The binding surface on small ribosomal subunit protein uS19 runs from a lysine-rich loop near the N-terminus across neighbouring helices and loops, mixing hydrophobic side chains with acidic ones. Here a nanobody covers it. All structures and binding outcomes below are computer predictions, not measurements.

Target sequence: MARSLKKGPFVDIKLEKRVLDMNEGKKKSVIKTWSRRSMITPDFVGHTFAVHNGNKFIPVYVTENMVGHKLGEFAPTRSFKSHPTK

Starting nanobody: EVQLQASGGGFVQPGGSLRLSCAASGSTDGIRHVGWFRQAPGKEREFVSAIRLRRPVKSYYADSVKGRFTISRDNSKNTVYLQMNSLRAEDTATYYCAPLGFRYSPEQYDYWGQGTQVTVSS

Structure prediction before any mutation:
């Protein structure tokens, strides 16, 4: 039994709480996060996250097809549109 | 205190079918979704499917299993099923079920358990 397999899916607890609180409220806003490793849960669907890529925050609108992926997969560490900043 | 136990794995030929079960011991009141995950040797664990436990019931699938796998929940409810059809060799993995989105204590349930082995080979 591998030790890394004993933990469940990783989701940053503070991030999940912000999503759940926002689902209960009337106002939706962009959720800034550094948590590239968090798995996208079904509760995340319909939210926009500003995910840090090491340089800047990348807006990521979460759809159903993204559930189970990590947020960082949609905020690459290099320019997605091949426009490097220098 | 909820524990999720995956079962129903086995050996099957390509094109075959299996149905996995995820049985909950204890209350599921703190669980928002149940998800299926799998891990093949030498690979990272990947998402397979999830189902919302509260109404409206909704199902989610990874692209690699859409159209072949169906997640469902028994109406008498402490069991979630994964019906796997048209199985392929690449579906060979240990399958785990886990809660997604806790209402009360997210850290309280952060273990995968043992899983159930699915082997697809001719």
């Amino acid at each position: 039994m591998a030790r890394s397999l004993k933990k469940g899916p990783f989701v940053d607890i503070k991030l999940e709480k912000r999503v759940l609180d926002m689902n209960e409220g009337k106002k939706k806003s962009v959720i800034k996060t550094w948590s590239r490793r968090s798995m996208i849960t079904p509760d995340f669907v319909g939210h926009t996250f500003a995910v840090h890529n090491g340089n800047k925050f990348i807006p990521v609108y979460v759809t159903e097809n993204m559930v189970g992926h990590k947020l960082g997969e949609f905020a690459p560490t290099r320019s997605f549109k091949s426009h490097p900043t220098k | 205190e909820v524990q999720l136990q995956a079962s129903g794995g086995g050996f099957v030929q390509p094109g075959g079918s299996l149905r996995l079960s995820c049985a909950a011991s204890g209350s599921t009141d703190g669980i928002r979704h149940v998800g299926w995950f799998r891990q093949a040797p030498g690979k990272e664990r990947e998402f397979v499917s999830a189902i919302r436990l509260r109404r409206p019931v909704k199902s989610y699938y990874a692209d690699s299993v859409k159209g072949r796998f169906t997640i469902s929940r028994d109406n008498s409810k402490n069991t979630v099923y994964l019906q796997m059809n048209s199985l392929r060799a690449e579906d060979t993995a240990t399958y785990y079920c886990a809660p997604l989105g806790f209402r009360y204590s997210p850290e309280q349930y952060d273990y995968w358990g043992q899983g159930t082995q699915v082997t697809v080979s001719s």

Numbering is sequential along each chain and follows no antibody scheme. At the start, the nanobody's framework supplies much of the contact: F37 and W112 sit against target P9, F47 and Y60 meet target V67, and K58 forms a salt bridge with target E64. Each design alters the best sequence so far, the incumbent, and its substitutions carry forward only if predicted binding improves.

## Design 1

Does R32Y+H33N+F102I weaken or strengthen the association with the target?

Prediction: It strengthens it. In CDR1, Y32 keeps the contact with target L20 but gives up a salt bridge to target D43. That acid finds new partners in a hydrogen bond from binder N33 and a salt bridge from binder R52. In CDR3, I102 settles against target E16 and L20, which phenylalanine only grazes, and its backbone hydrogen-bonds to E16. Any of these could contribute, and all three substitutions carry forward.

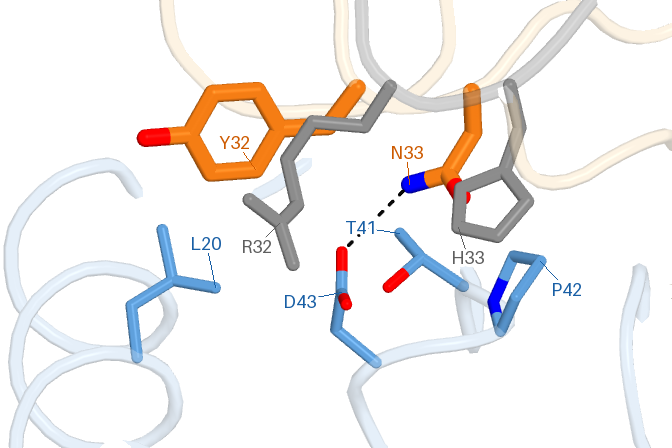
R32Y and H33N beside target L20, P42 and D43, with old side chains gray, new ones orange and target residues blue. Dashes in these pictures mark polar contacts in a single prediction; a bond that most other predictions lack is treated as absent in the text.

## Design 2

Would you expect Y32W+L100V+Y111V to loosen the nanobody's hold?

Prediction: Yes, it loosens. W32 still meets target L20, but position 100 moves from target P9 to M39 and T41, and position 111 from target K6 to G8. The smaller valines may fill the interface less well.

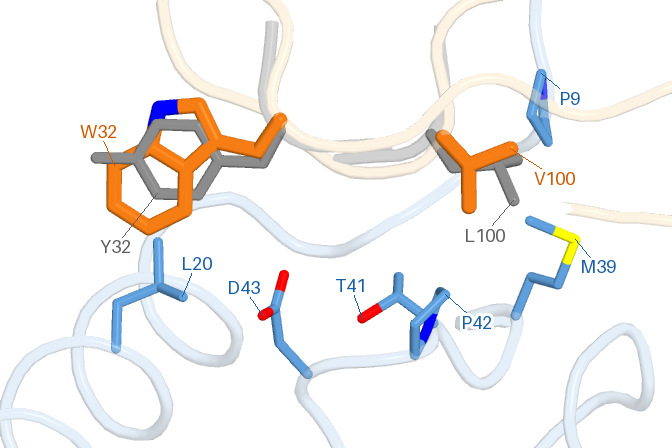
L100V and Y32W with target P9, L20, M39 and T41.

## Design 3

If N33L were made, would binding suffer?

Prediction: No, it would hold about steady. Leucine cannot make asparagine's hydrogen bond to target D43, but rests against T41 and P42 in an altered pose. Added packing may offset the lost bond. The incumbent keeps N33.

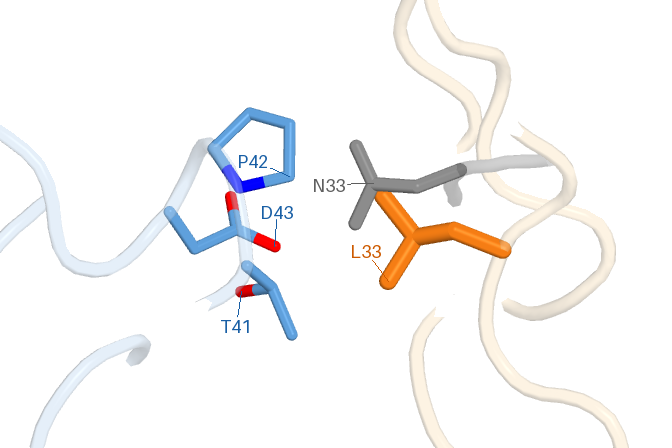
N33L beside target T41, P42 and D43.

## Design 4

How does Y104S+Q108D+D110G bind compared with the incumbent?

Prediction: More tightly. Position 108, previously without a lasting contact, now lies against target F10 and D12 and hydrogen-bonds to the backbone of V11 and I13. G110 pairs its backbone with that of target G8, and binder Y109 gains a hydrogen bond to target K7. Position 104 makes no stable contact either way.

Glycine's small size may let the chains approach, and the new bonds apparently outweigh repulsion between binder D108 and target D12. All three substitutions join the incumbent.

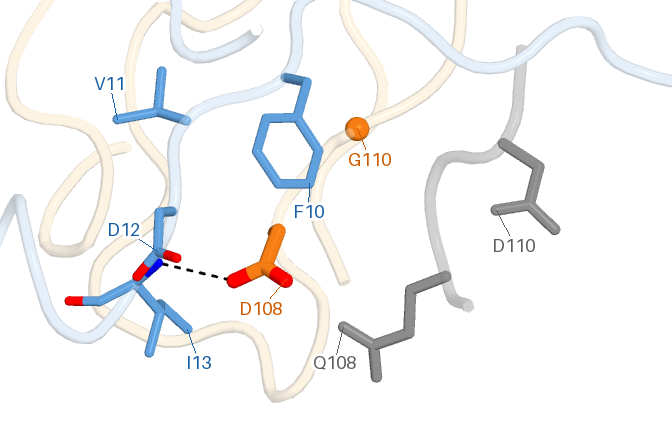
Q108D and D110G near target F10, V11, D12 and I13, with the old binder laid onto the new pose.

## Design 5

Does G101R+S105Y+Y111S weaken or strengthen the association?

Prediction: It weakens it greatly. Y105 gains contact with target I13, but S111 loses tyrosine's packing against target L5 and K7, and R101 only skims the surface. Binder D108 also loses its contact with target F10 and its backbone bond to V11, suggesting a wider disturbance of CDR3.

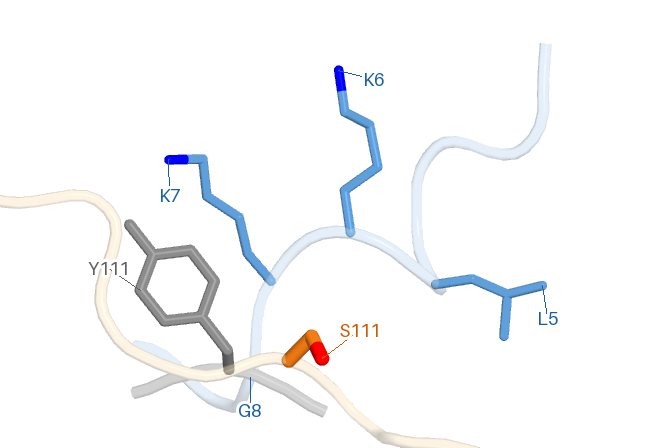
Y111S beside target L5, K6, K7 and G8.

## Design 6

Would you expect L100R+P106Y+G110I to loosen the hold?

Prediction: Yes, severely. R100 gains a salt bridge to target E16 but leaves P9 and T41. Neither Y106 nor I110 finds a lasting partner, and the backbone bond from position 110 to target G8 disappears. The new charge pair seems a poor exchange for these losses.

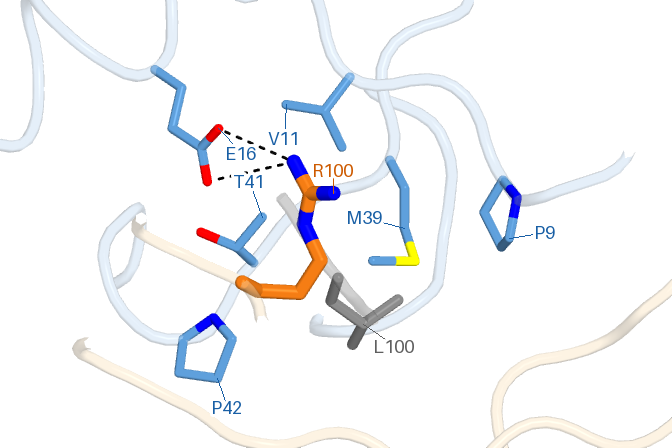
L100R among target P9, V11, E16 and T41.

## Design 7

If L100I were made, would binding suffer?

Prediction: No, it would improve. The side chain keeps target T41 and trades P9 for M39. Isoleucine matches leucine in size but branches closer to the backbone, so a better fit to this largely nonpolar patch is the likely reason. I100 carries forward.

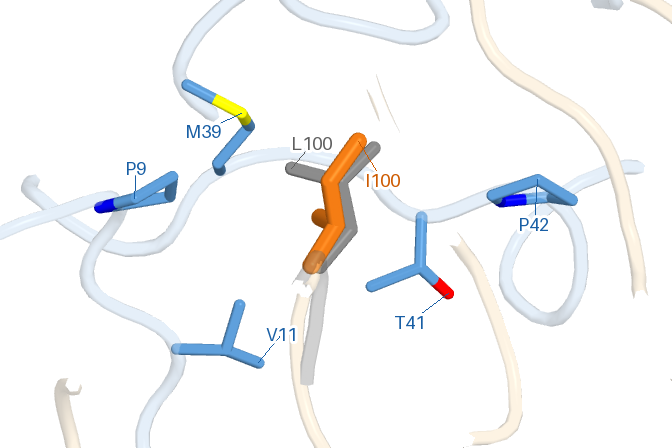
L100I among target P9, M39 and T41.

## Design 8

How does I100Y+D108I+Y109E bind compared with the incumbent?

Prediction: Far more weakly. Y100 spreads across more of the target and hydrogen-bonds to its backbone at I40 and G68. However, I108 abandons target F10, V11 and I13, while E109 loses the aromatic ring's packing against target K7 and F10. Gains at one position apparently cannot rescue this stretch of CDR3.

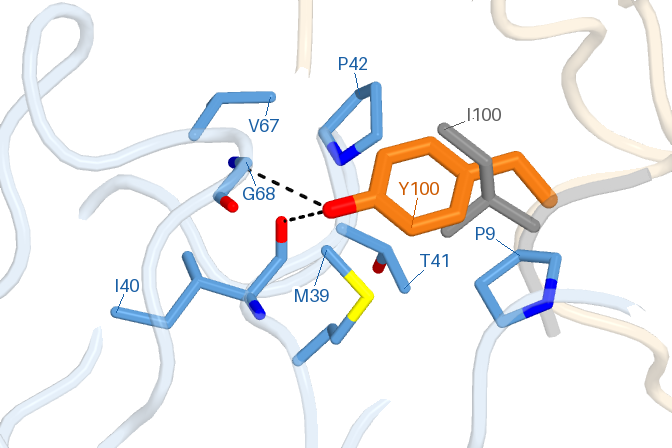
I100Y with target P9, M39, I40, T41, P42 and G68.

## Design 9

Does R52G+P99R+P106K weaken or strengthen the association?

Prediction: It weakens it. Removing the CDR2 arginine eliminates its salt bridge to target D43 and most of its contact with P42, a plausible cause. R99 and K106 remain as peripheral as the prolines they replace. Binder Y32 also leaves target L20, although binder K66 gains a hydrogen bond to target N65.

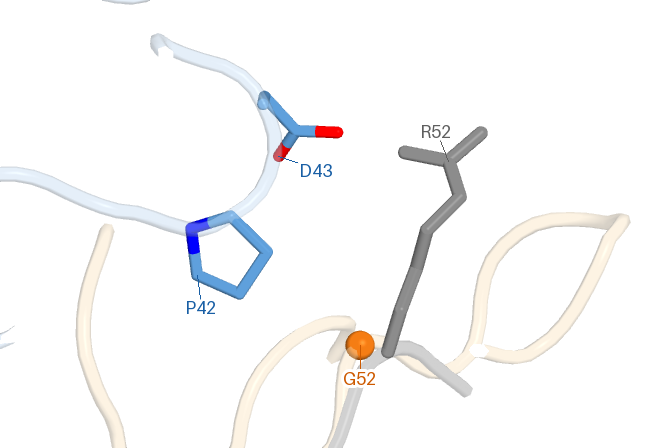
R52G beside target P42 and D43.

## Design 10

Would you expect Y111R to loosen the hold?

Prediction: Yes, it loosens. Tyrosine lies along target L5, K6 and K7, whereas arginine retains only L5. Binder Y109 loses target F10 too. A neutral ring can rest on the hydrocarbon stems of lysines, while another positive charge is probably unwelcome.

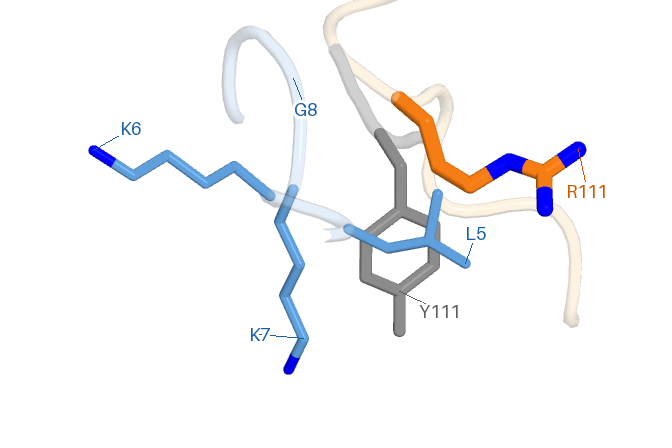
Y111R beside target L5, K6 and K7.

## Design 11

If I100V+G101V+I102G were made, would binding suffer?

Prediction: Yes, badly. The valines broadly preserve their positions' contacts, but G102 has no side chain to lay against target E16 and L20, keeping only the backbone bond. Binder R103 gains backbone bonds to target V11 and I13, while binder Y109, G110 and Y111 all lose contacts, suggesting a costly loop rearrangement.

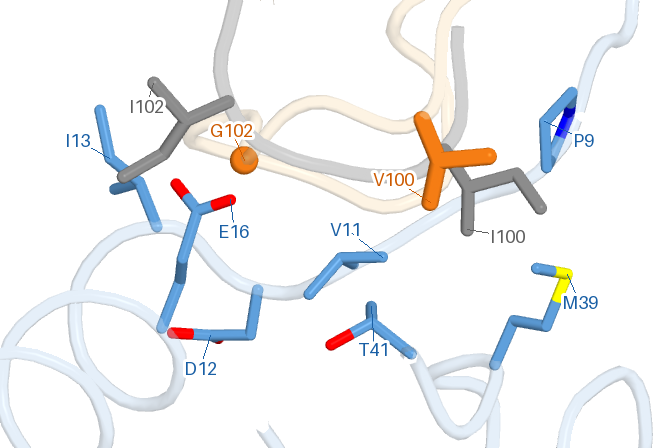
I100V and I102G with target E16, M39 and T41.

## Design 12

How does I102Q+S105N+G110S bind compared with the incumbent?

Prediction: About equally well. Q102 keeps its backbone bond to target E16 but loses isoleucine's packing, and position 105 stays unengaged. S110 makes backbone bonds with target P9 as well as G8, and binder Y109 hydrogen-bonds to target R37. Gains and losses may cancel, and the incumbent stays.

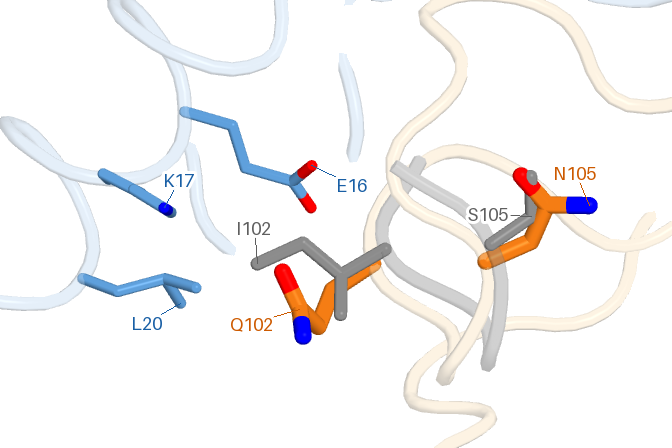
I102Q and S105N with target E16, K17 and L20.

## Design 13

Does I100T+I102P+Y109F weaken or strengthen the association?

Prediction: It weakens it sharply. T100 keeps target M39 but loses T41. P102 still touches target E16 and L20, yet the backbone bond is gone, consistent with proline's lack of an amide hydrogen. F109 slips off target K7 and F10. With further losses at binder Y32, Y111 and W112, no single cause stands out.

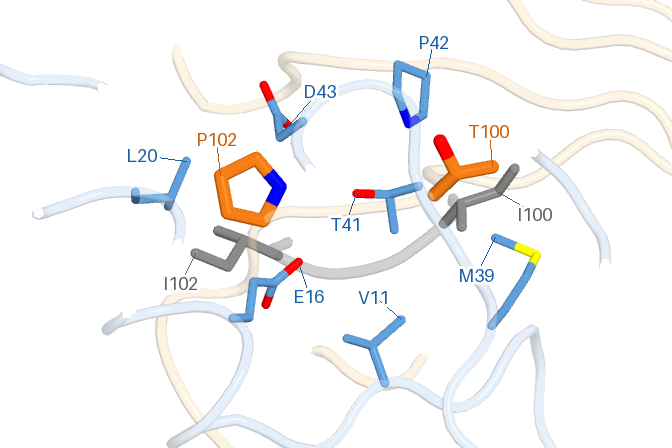
I102P and I100T with target E16, L20, M39 and T41.

## Design 14

Would you expect I102L+P106G+D108Y to loosen the hold?

Prediction: Yes, it loosens. L102 preserves isoleucine's contacts and adds target I13, while G106 gives up only a glancing touch. The likelier problem is Y108, which exchanges its bonds to the target backbone at V11 and I13 for contact with K7. Binder Y109 meanwhile loses both target K7 and F10.

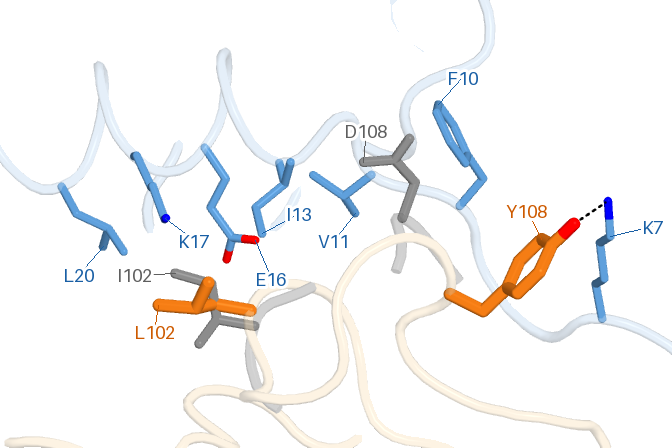
I102L and D108Y with target K7, F10, V11, I13, E16 and L20.

## Design 15

If G101T were made, would binding suffer?

Prediction: Yes, greatly. Where glycine hardly reaches the target, threonine touches E16 and T41 and hydrogen-bonds to E16. But neighbouring binder I102 loses both its backbone bond and its packing there. A side chain at 101 may push the loop out of position.

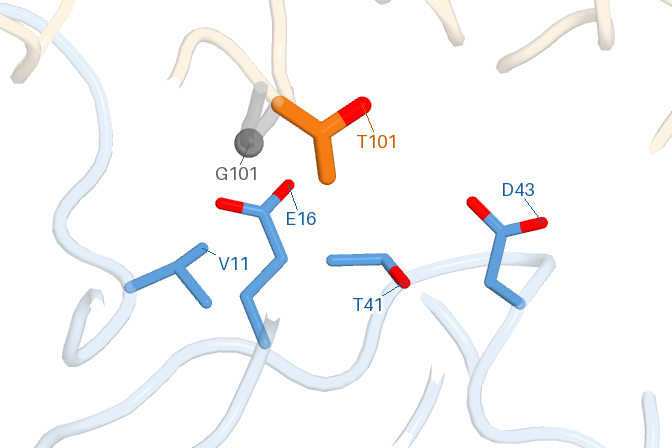
G101T among target V11, E16 and T41.

## Design 16

How does N33I bind compared with the incumbent?

Prediction: Far more weakly. The pose changes, and I33 meets target T41 while losing P42 and the hydrogen bond to D43. Losing that bond cannot be the whole explanation, since leucine does without it. Isoleucine's earlier branch may fit poorly beside target P42.

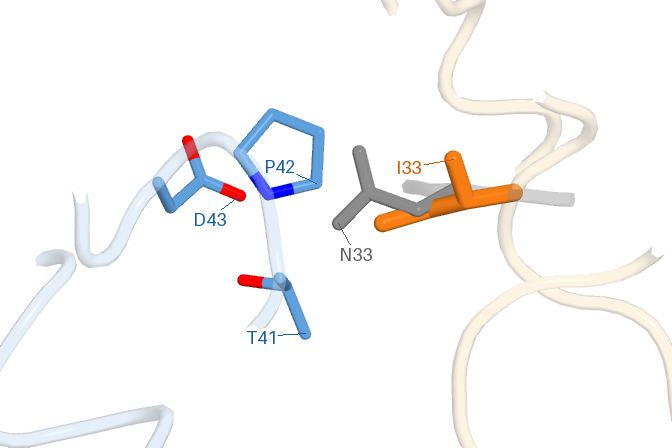
N33I beside target T41, P42 and D43.

## What uS19 wants from a binder

Design 7 is the best overall, carrying R32Y+H33N+L100I+F102I+Y104S+Q108D+D110G. Its interface is confidently modelled, and it is predicted to bind far better than the starting nanobody.

Final sequence: EVQLQASGGGFVQPGGSLRLSCAASGSTDGIYNVGWFRQAPGKEREFVSAIRLRRPVKSYYADSVKGRFTISRDNSKNTVYLQMNSLRAEDTATYYCAPIGIRSSPEDYGYWGQGTQVTVSS

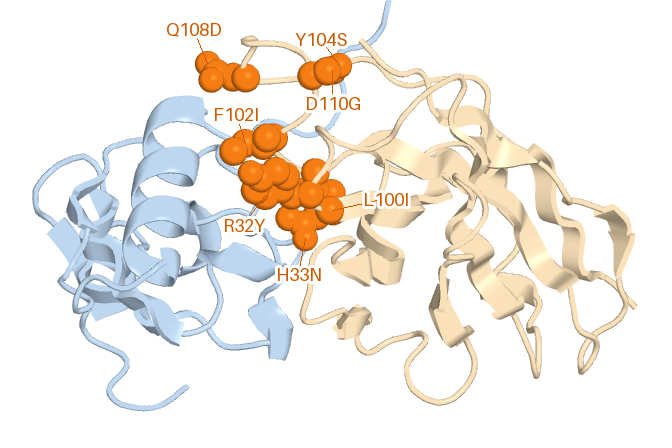
The final complex, with the target pale blue, the binder pale orange and side chains that differ from the start as orange spheres.

The predictions favor a CDR3 that follows the target's N-terminal backbone. Binder D108, G110 and framework W112 supply backbone hydrogen bonds, while Y109 and Y111 lay aromatic rings against that lysine-rich stretch. Position 110 appears to prefer a small residue, with serine tolerated in one combination.

Nearby, they favor isoleucine at binder position 100 against target M39 and T41, glycine at 101, and an aliphatic residue at 102 that reaches target L20 while keeping its backbone bond to E16. Binder N33 and R52 give target D43 a polar and a positive partner, and framework F37, F47, Y60 and K58 provide aromatic packing and a salt bridge.

The clearest things to avoid are arginine at binder position 111, threonine at 101 and isoleucine at 33, each predicted to weaken binding alone. Combined substitutions also caution against other side chains at 101, bulky replacements at 108 or 110, glycine or proline at 102, and removing R52. On this surface, the predictions seldom reward a new contact that costs an existing backbone hydrogen bond.